# A nanobody against Salmonella exodeoxyribonuclease VIII

The starting design was a 121-residue nanobody modelled against exodeoxyribonuclease VIII from *Salmonella enterica*. All structures, and every verdict on binding, were computed rather than measured.

Target sequence: MDTEKTKSLDTGTAFHCRVLEPEEFSKRFIIAPEFNRRTSAGKEEEKTFLEECARTGITVLTAEEGRKIEFMYQSVMALTECIAGEVDQ

Starting design: EVQLVESGGGVVQPGGSLRLSCAASGFTVSEYYMSWVRQAPGKGPEWVSSIYGIQGLTLYADSVKGRFTISRDNSKNTLYLQMNSLRPEDTALYYCARDPSFRGDGDYRYSSQGTLVTVSS

Co-folded model of the target and the binder:
């Protein structure tokens, strides 16, 4: 269904950074909250968030991208804990 | 049990300062999008300021930029709002709110009761 390649490359780069360089991930990426565009307050909040991220050079990930990355990260960590637990026994 | 307890409100003259505190329990403030929101009598909620992420990215509504400073102390799990150069139009009930990590729909599901700030001449 999804054949677009651009989103996959961004998510993969962010995921590798999350796993391999977690401190660098925290510096380079931010996961946007889902803003309420139905209110003037929510629109101002979103605009301010995006302007500040652009000013500081932080890469913005959507909330959906963030959930996907976190799910993949937790899956890797759960497997690692299972392997480590067997070694300790 | 998530709990947010705010303090620091009161009555102050125009040009004065107040510092609001919001002590959190049941979660770690640095893991969430944390906000100050205010509501003037007879009006809807108005977003004031937020702090987000490990980096501590800070955001301000235009109406308060340059006058208000949001901060947090992770060792005390507490959110702050330093309010300087207060004006009568800043009079409102102020409360702190936690948004879930990946939700930004304006639903501040866990919010404090609020503390009244009155700026009067």
């Amino acid at each position: 269904m999804d054949t677009e390649k651009t989103k996959s490359l961004d998510t993969g780069t962010a995921f590798h950074c999350r796993v391999l360089e977690p401190e660098e991930f925290s510096k380079r990426f931010i996961i946007a909250p889902e803003f309420n565009r139905r209110t003037s307050a929510g629109k101002e909040e979103e605009k301010t968030f995006l302007e500040e991220c652009a000013r500081t050079g932080i890469t913005v990930l959507t909330a959906e991208e963030g959930r996907k990355i976190e799910f993949m990260y937790q899956s890797v960590m759960a497997l690692t804990e299972c392997i480590a637990g067997e070694v300790d026994q | 049990e998530v709990q947010l307890v705010e303090s620091g409100g009161g009555v102050v003259q125009p040009g004065g300062s107040l510092r609001l505190s919001c002590a959190a329990s049941g979660f770690t403030v640095s893991e969430y999008y944390m906000s100050w929101v205010r509501q003037a009598p007879g009006k809807g909620p108005e977003w004031v300021s937020s702090i987000y992420g490990i980096q501590g990215l800070t955001l301000y509504a235009d109406s308060v930029k340059g006058r208000f400073t949001i901060s947090r102390d992770n060792s005390k799990n507490t959110l702050y709002l330093q309010m300087n150069s207060l004006r009568p139009e800043d009079t409102a009930l102020y409360y702190c709110a936690r948004d879930p990590s990946f939700r930004g729909d304006g639903d501040y599901r866990y919010s404090s009761q609020g503390t009244l700030v009155t700026v009067s001449s």

Numbering runs sequentially along each chain, not by an antibody scheme. The binder's Tyr33 (CDR1), Tyr52 (CDR2) and Phe102 (CDR3) covered a hydrophobic patch of target Ile30, Ile31, Pro33 and Phe49. Framework Trp47 and CDR2 Leu57 and Leu59 lay along an acidic target helix bearing Glu44, Glu45 and Glu52. Binder Gln55 hydrogen-bonded to the backbone of target Ser26.

Each mutant was compared with the parent sequence, meaning the best design up to that point.

## The hydrophobic patch and the acidic helix

The first mutant carried Tyr52→Val/Tyr108→Phe. Tyr52 had touched target Ile30, Pro33 and Phe49, while framework Tyr108 had no lasting contact. The computed binding call was an improvement, and this mutant became the parent sequence. Val52 kept only Ile30 and Phe108 stayed off the interface, but binder Tyr33 gained target Phe49 and binder Asp99 reached Pro33. The smaller valine may have let its neighbours settle closer, though neither swap was tested alone.

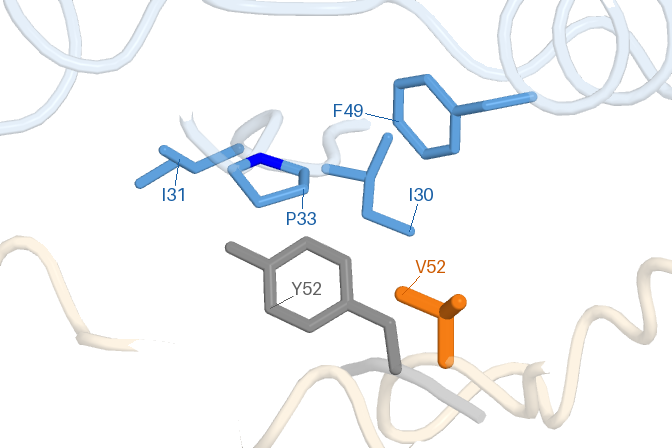
Tyr52→Val beside target Ile30, Pro33 and Phe49, with the old side chain gray, the new one orange and target residues blue. Each close-up shows one of several predicted models, with close polar atoms joined by dashes; the description keeps to bonds found in a majority of the models.

In Ser35→Ile/Leu57→Ile, the CDR1 serine had grazed target Glu45 and the leucine had rested against target Glu52. Under these swaps, predicted affinity fell sharply. No reliable pose emerged. A greasy group beside a carboxylate, or altered branching at 57, could have been responsible.

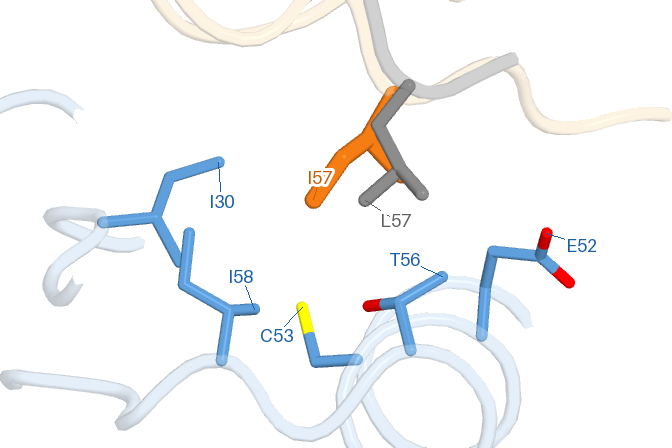
Leu57→Ile near target Glu52, Cys53 and Thr56.

Ser50→Lys/Phe102→Pro changed a CDR2 serine at the fringe of target Glu45 and a ring lying against target Ile31, Gly66, Arg67 and Glu70. This binder was a far weaker predicted hit than the parent sequence. It could not be placed with confidence. Proline probably gave up the ring's broad contact and constrained CDR3, although the lysine may also have fitted poorly.

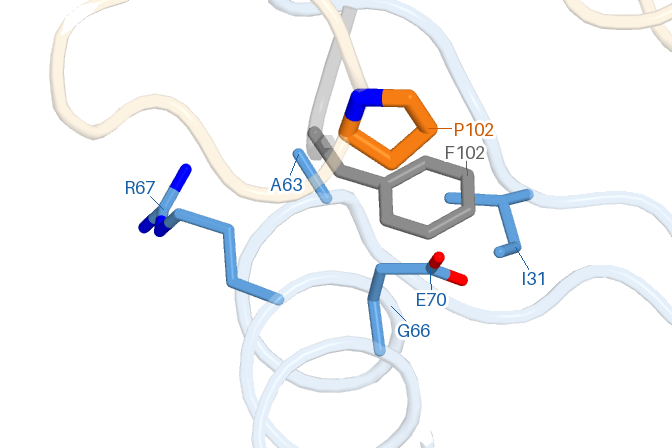
Phe102→Pro near target Ile31, Gly66, Arg67 and Glu70.

Tyr33→Trp/Leu59→Lys came next. Tyr33 had touched target Pro33, Phe35 and Phe49 and hydrogen-bonded to Glu45, while Leu59 had covered target Thr48, Phe49 and Glu52. The effect was a large drop in modelled affinity. The pose was uncertain, but tryptophan lacks tyrosine's hydroxyl, and lysine may have brought charge into a largely nonpolar contact.

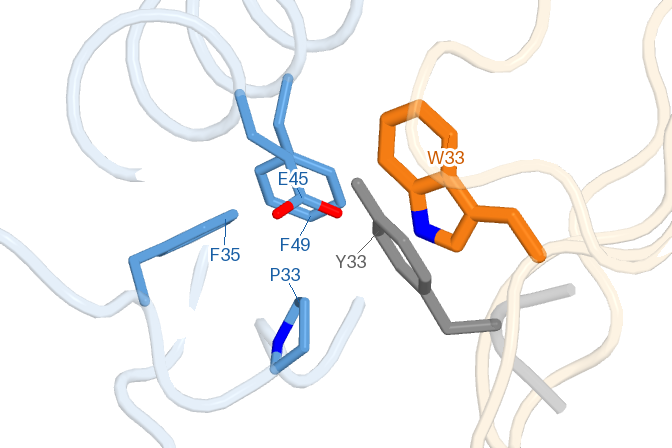
Tyr33→Trp among target Pro33, Phe35, Glu45 and Phe49.

Tyr33→Arg/Leu57→Arg replaced residues touching target Glu45 and Glu52, respectively. Predicted affinity afterwards stood far below that of the parent sequence. No dependable complex formed in the model, suggesting that complementary charge here could not make up for lost fit.

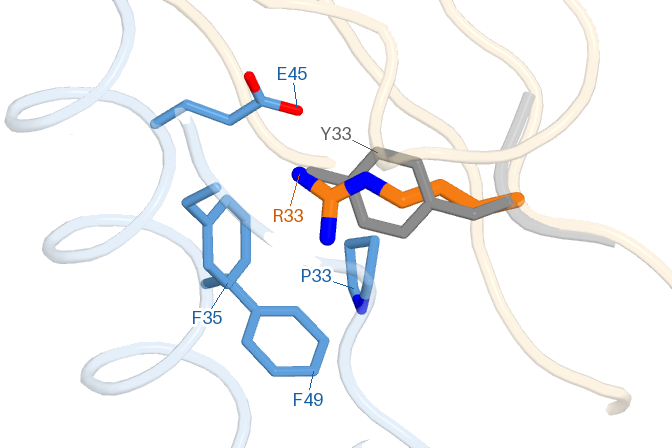
Tyr33→Arg overlaid on the parent's pose, with target Pro33, Glu45 and Phe49.

Val52→Ile/Leu57→Gln altered the CDR2 contacts with target Ile30 and Glu52. Here the swaps greatly lowered computed binding, leaving the placement unresolved. Glutamine may have been too polar to replace leucine, or isoleucine may have sat awkwardly against Ile30.

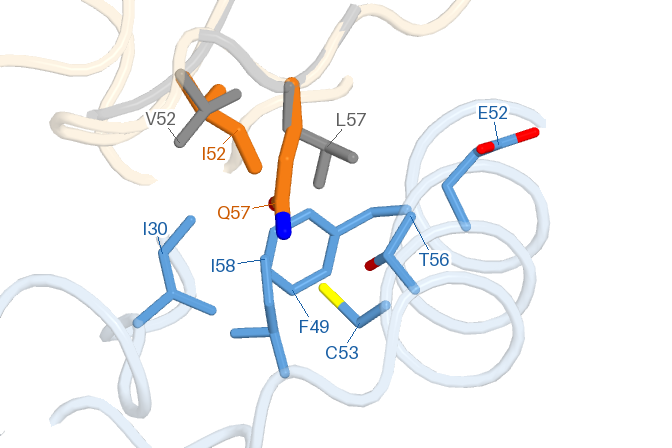
Val52→Ile/Leu57→Gln overlaid on the parent's pose, with target Ile30, Phe49 and Glu52.

## CDR1 and CDR2, from rim to centre

Val29→Ile/Thr58→Lys involved a CDR1 valine with no persistent target contact and a CDR2 threonine that brushed target Glu52. The call was weaker predicted binding. Neither new residue engaged the target steadily, so the contacts offered little explanation.

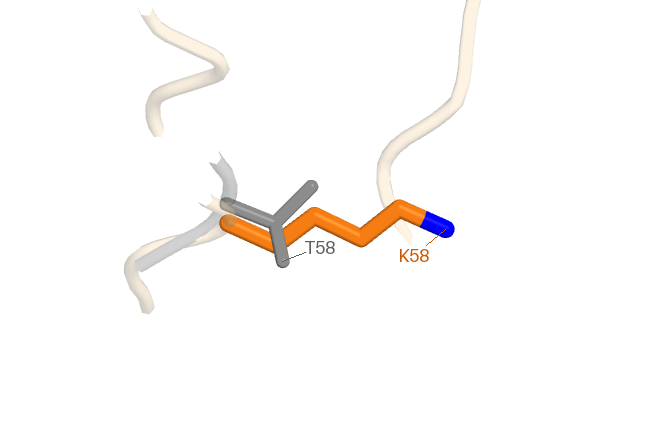
Thr58→Lys, with no target residue near enough to draw.

Tyr33→Leu/Leu59→Val changed two residues that shared target Phe49. Under this pair, expected affinity went down steeply, and no trustworthy pose remained. The smaller side chains probably covered Phe49 less well, and leucine could not supply the hydrogen bond to target Glu45.

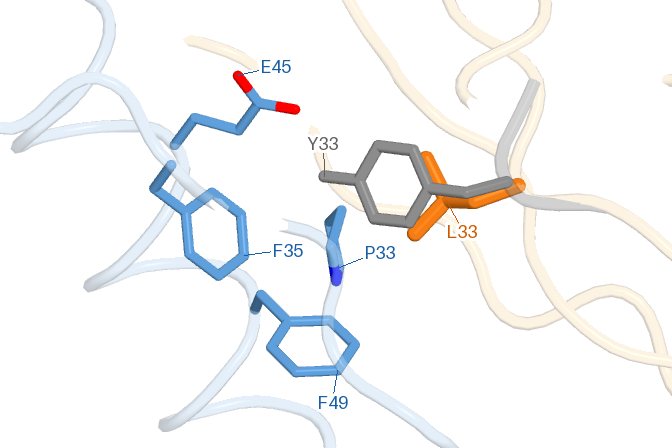
Tyr33→Leu overlaid on the parent's pose, with target Pro33, Glu45 and Phe49.

In Gln55→Met/Leu57→Tyr, the glutamine had hydrogen-bonded to the target backbone at Ser26 and Phe29, and the leucine had met target Glu52. The resulting binder was a much weaker computed hit, with no settled orientation. Uncompensated loss of those bonds, or tyrosine's bulk against the helix, might explain it.

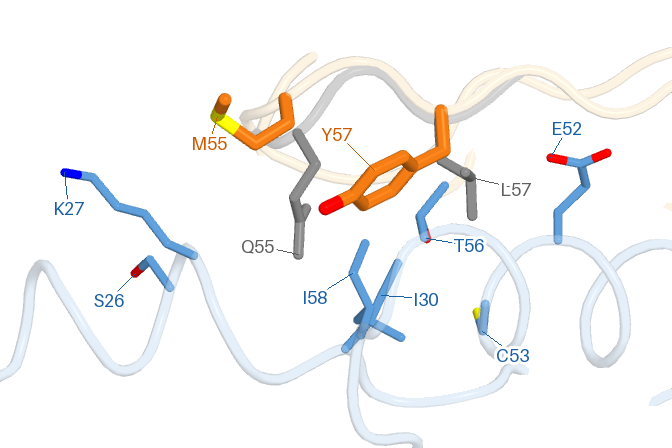
Gln55→Met/Leu57→Tyr overlaid on the parent's pose, with target Ser26, Ile30 and Glu52.

Val29→Ile/Gln55→Asn combined the non-contacting CDR1 position with that same partner of the target backbone. Together they lowered predicted affinity greatly. The new contacts could not be read reliably, but the shorter amide may have fallen short of the backbone while offering nothing in exchange.

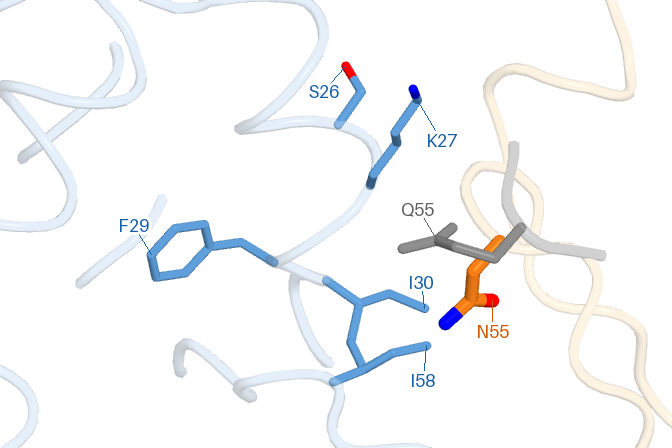
Gln55→Asn overlaid on the parent's pose, with target Ser26, Phe29 and Ile30.

Tyr33→Asn/Leu59→Pro removed the ring on target Pro33 and the leucine on target Thr48 and Phe49. Modelled affinity ended far below the parent's, without a credible pose. Asparagine was probably too small to span the patch, and proline may have distorted the binder's backbone.

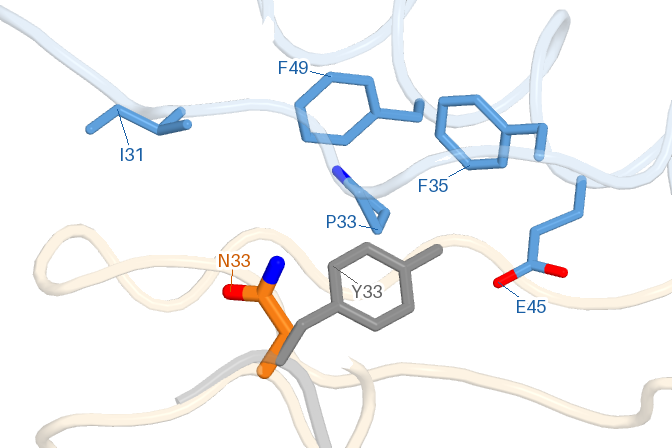
Tyr33→Asn overlaid on the parent's pose, with target Pro33, Glu45 and Phe49.

Tyr33→Gln/Thr58→Arg changed the hydrogen-bond partner of target Glu45 and the threonine skimming target Glu52. Here predicted binding dropped heavily, and the docking was uncertain. Glutamine can donate hydrogen bonds, but it probably could not replace the ring's flat surface. Arginine's share could not be separated.

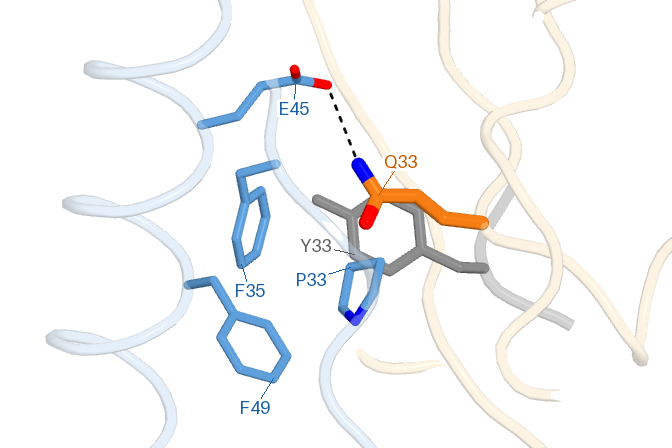
Tyr33→Gln among target Pro33, Phe35, Glu45 and Phe49.

Val52→Asn/Gln55→Asn replaced the contacts with target Ile30 and the nearby target backbone. The computed call was greatly weakened binding. No clear pose was found. A polar amide likely suited Ile30 poorly, and shortening residue 55 may have added to the cost.

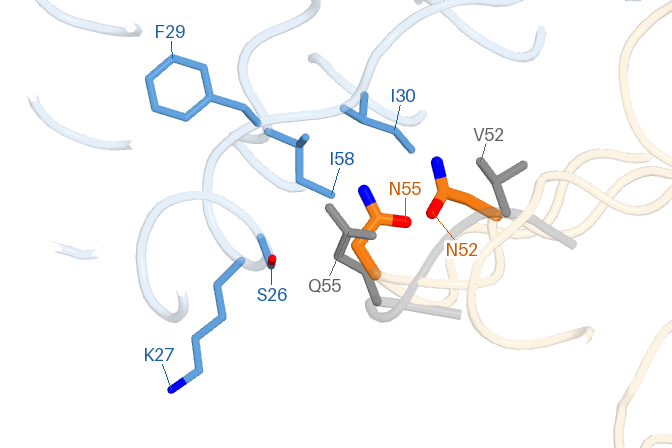
Val52→Asn/Gln55→Asn overlaid on the parent's pose, with target Ser26, Phe29 and Ile30.

## CDR1 opposite target Glu45

In Val29→Ile/Ser35→Lys, the valine had made no stable contact and the serine had only just reached target Glu45. Under these swaps, predicted affinity went up, and both entered the parent sequence. Lys35 formed a salt bridge with Glu45, while Ile29 stayed off the target. The long, positive side chain was the likelier cause, since Ile29 had also appeared in two mutants that fared worse.

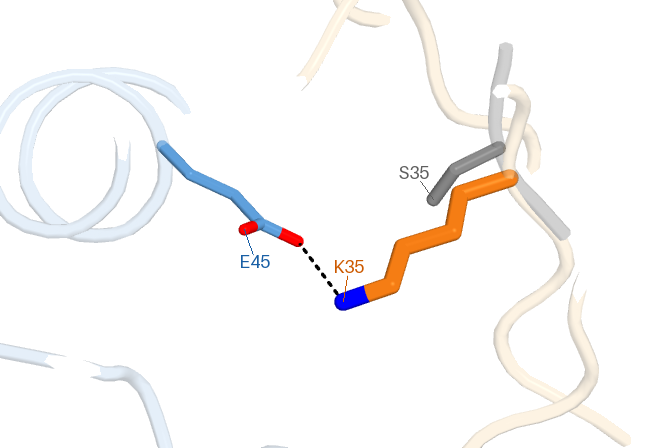
Ser35→Lys beside target Glu45.

Tyr33→Met/Lys35→His changed both the hydrogen-bond donor and the salt-bridge partner of target Glu45. This binder was a far weaker predicted hit than its parent and lacked a reliable placement. Histidine, shorter and mostly neutral, probably could not keep the bridge, and methionine offered neither ring nor hydroxyl.

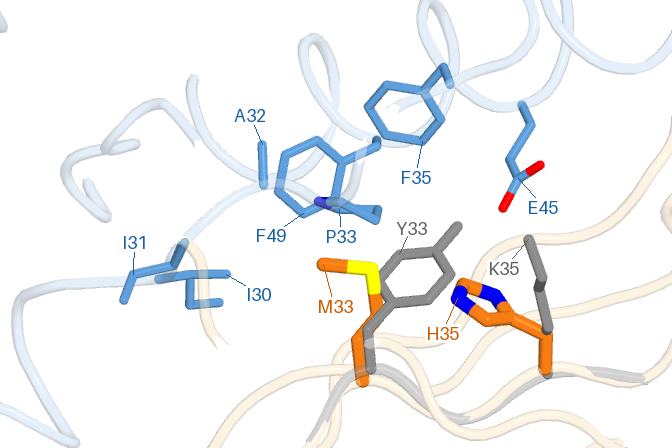
Tyr33→Met/Lys35→His overlaid on the parent's pose, with target Pro33, Glu45 and Phe49.

## The CDR2 and CDR3 edges

In Leu57→Phe/Ser101→Asn, the leucine had touched target Glu52 and Thr56, and the CDR3 serine had grazed target Ile31. The pair's effect was to lower computed affinity. Phe57 kept Glu52 but traded Thr56 for target Ile30, while Asn101 remained marginal. The ring may have matched the helix less well than leucine, though that swap was not isolated.

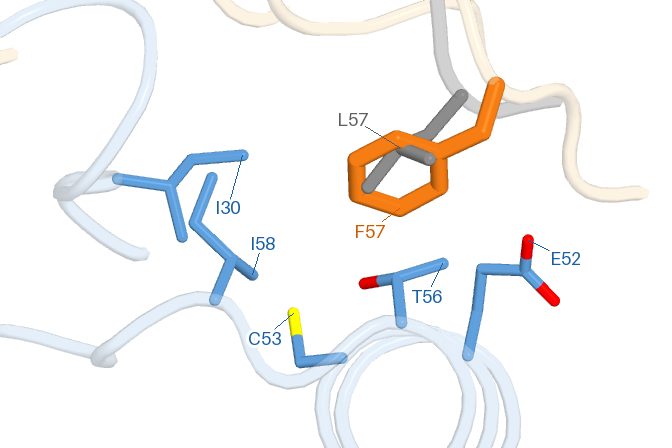
Leu57→Phe near target Ile30, Glu52 and Thr56.

Ile54→Phe/Gln55→Phe changed adjacent CDR2 residues. Ile54 had leaned on target Ser26, while Gln55 had bonded to that residue's backbone and touched target Ile30 and Ile58. Predicted affinity afterwards stood above that of the parent sequence, and both swaps were kept. Phe54 contacted target Ser26 and Lys27, Phe55 also met Lys27, and binder Phe102 gained target Glu34. Rings lying along the lysine's hydrocarbon stem may have outweighed the lost hydrogen bond, but neither could be credited alone.

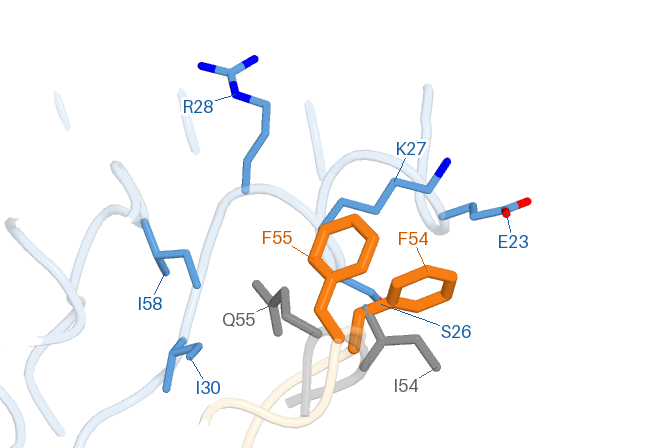
Ile54→Phe/Gln55→Phe near target Ser26, Lys27 and Ile30.

## The whole interface

The best design carried Val29→Ile/Ser35→Lys/Tyr52→Val/Ile54→Phe/Gln55→Phe/Tyr108→Phe. Its predicted binding was far better than the starting design's, with moderate confidence in the modelled interface.

Final design: EVQLVESGGGVVQPGGSLRLSCAASGFTISEYYMKWVRQAPGKGPEWVSSIVGFFGLTLYADSVKGRFTISRDNSKNTLYLQMNSLRPEDTALYYCARDPSFRGDGDFRYSSQGTLVTVSS

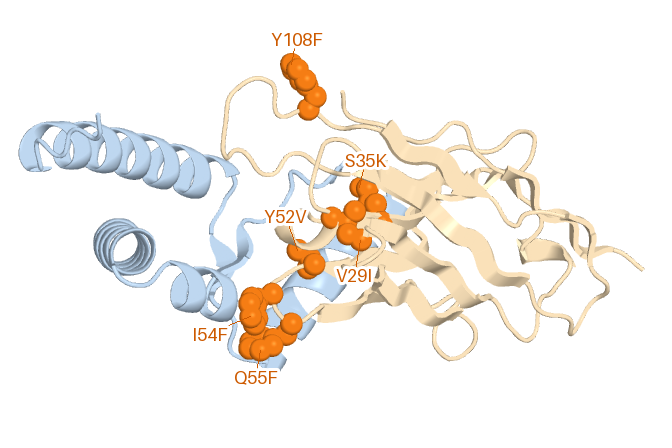
The final complex, with the target pale blue, the binder pale orange and side chains that differ from the start as orange spheres.

The predictions favored a mostly hydrophobic binder face with well-placed polar partners for target Glu45. Binder Tyr33 supplied a ring for target Pro33 and Phe49 and a hydroxyl for Glu45, and Lys35 supplied the opposite charge. In CDR2, they favored a compact valine at 52 against target Ile30, aromatics at 54 and 55 by target Lys27, and leucines at 57 and 59 along the acidic helix. Binder Phe102 spanned target Ile31 and Arg67, while Trp47, never varied, covered more of the acidic helix.

The predictions disfavored every mutant that replaced binder Tyr33, Leu57, Leu59 or Phe102, or put asparagine at 55. Positive charge was no general answer to this acidic surface, since mutants adding it at 33, 50, 57, 58 or 59 all fared worse. Because all swaps came in pairs, these preferences remain inferences, but they point to keeping the aromatic and leucine contacts and placing the added charge at 35, within reach of target Glu45.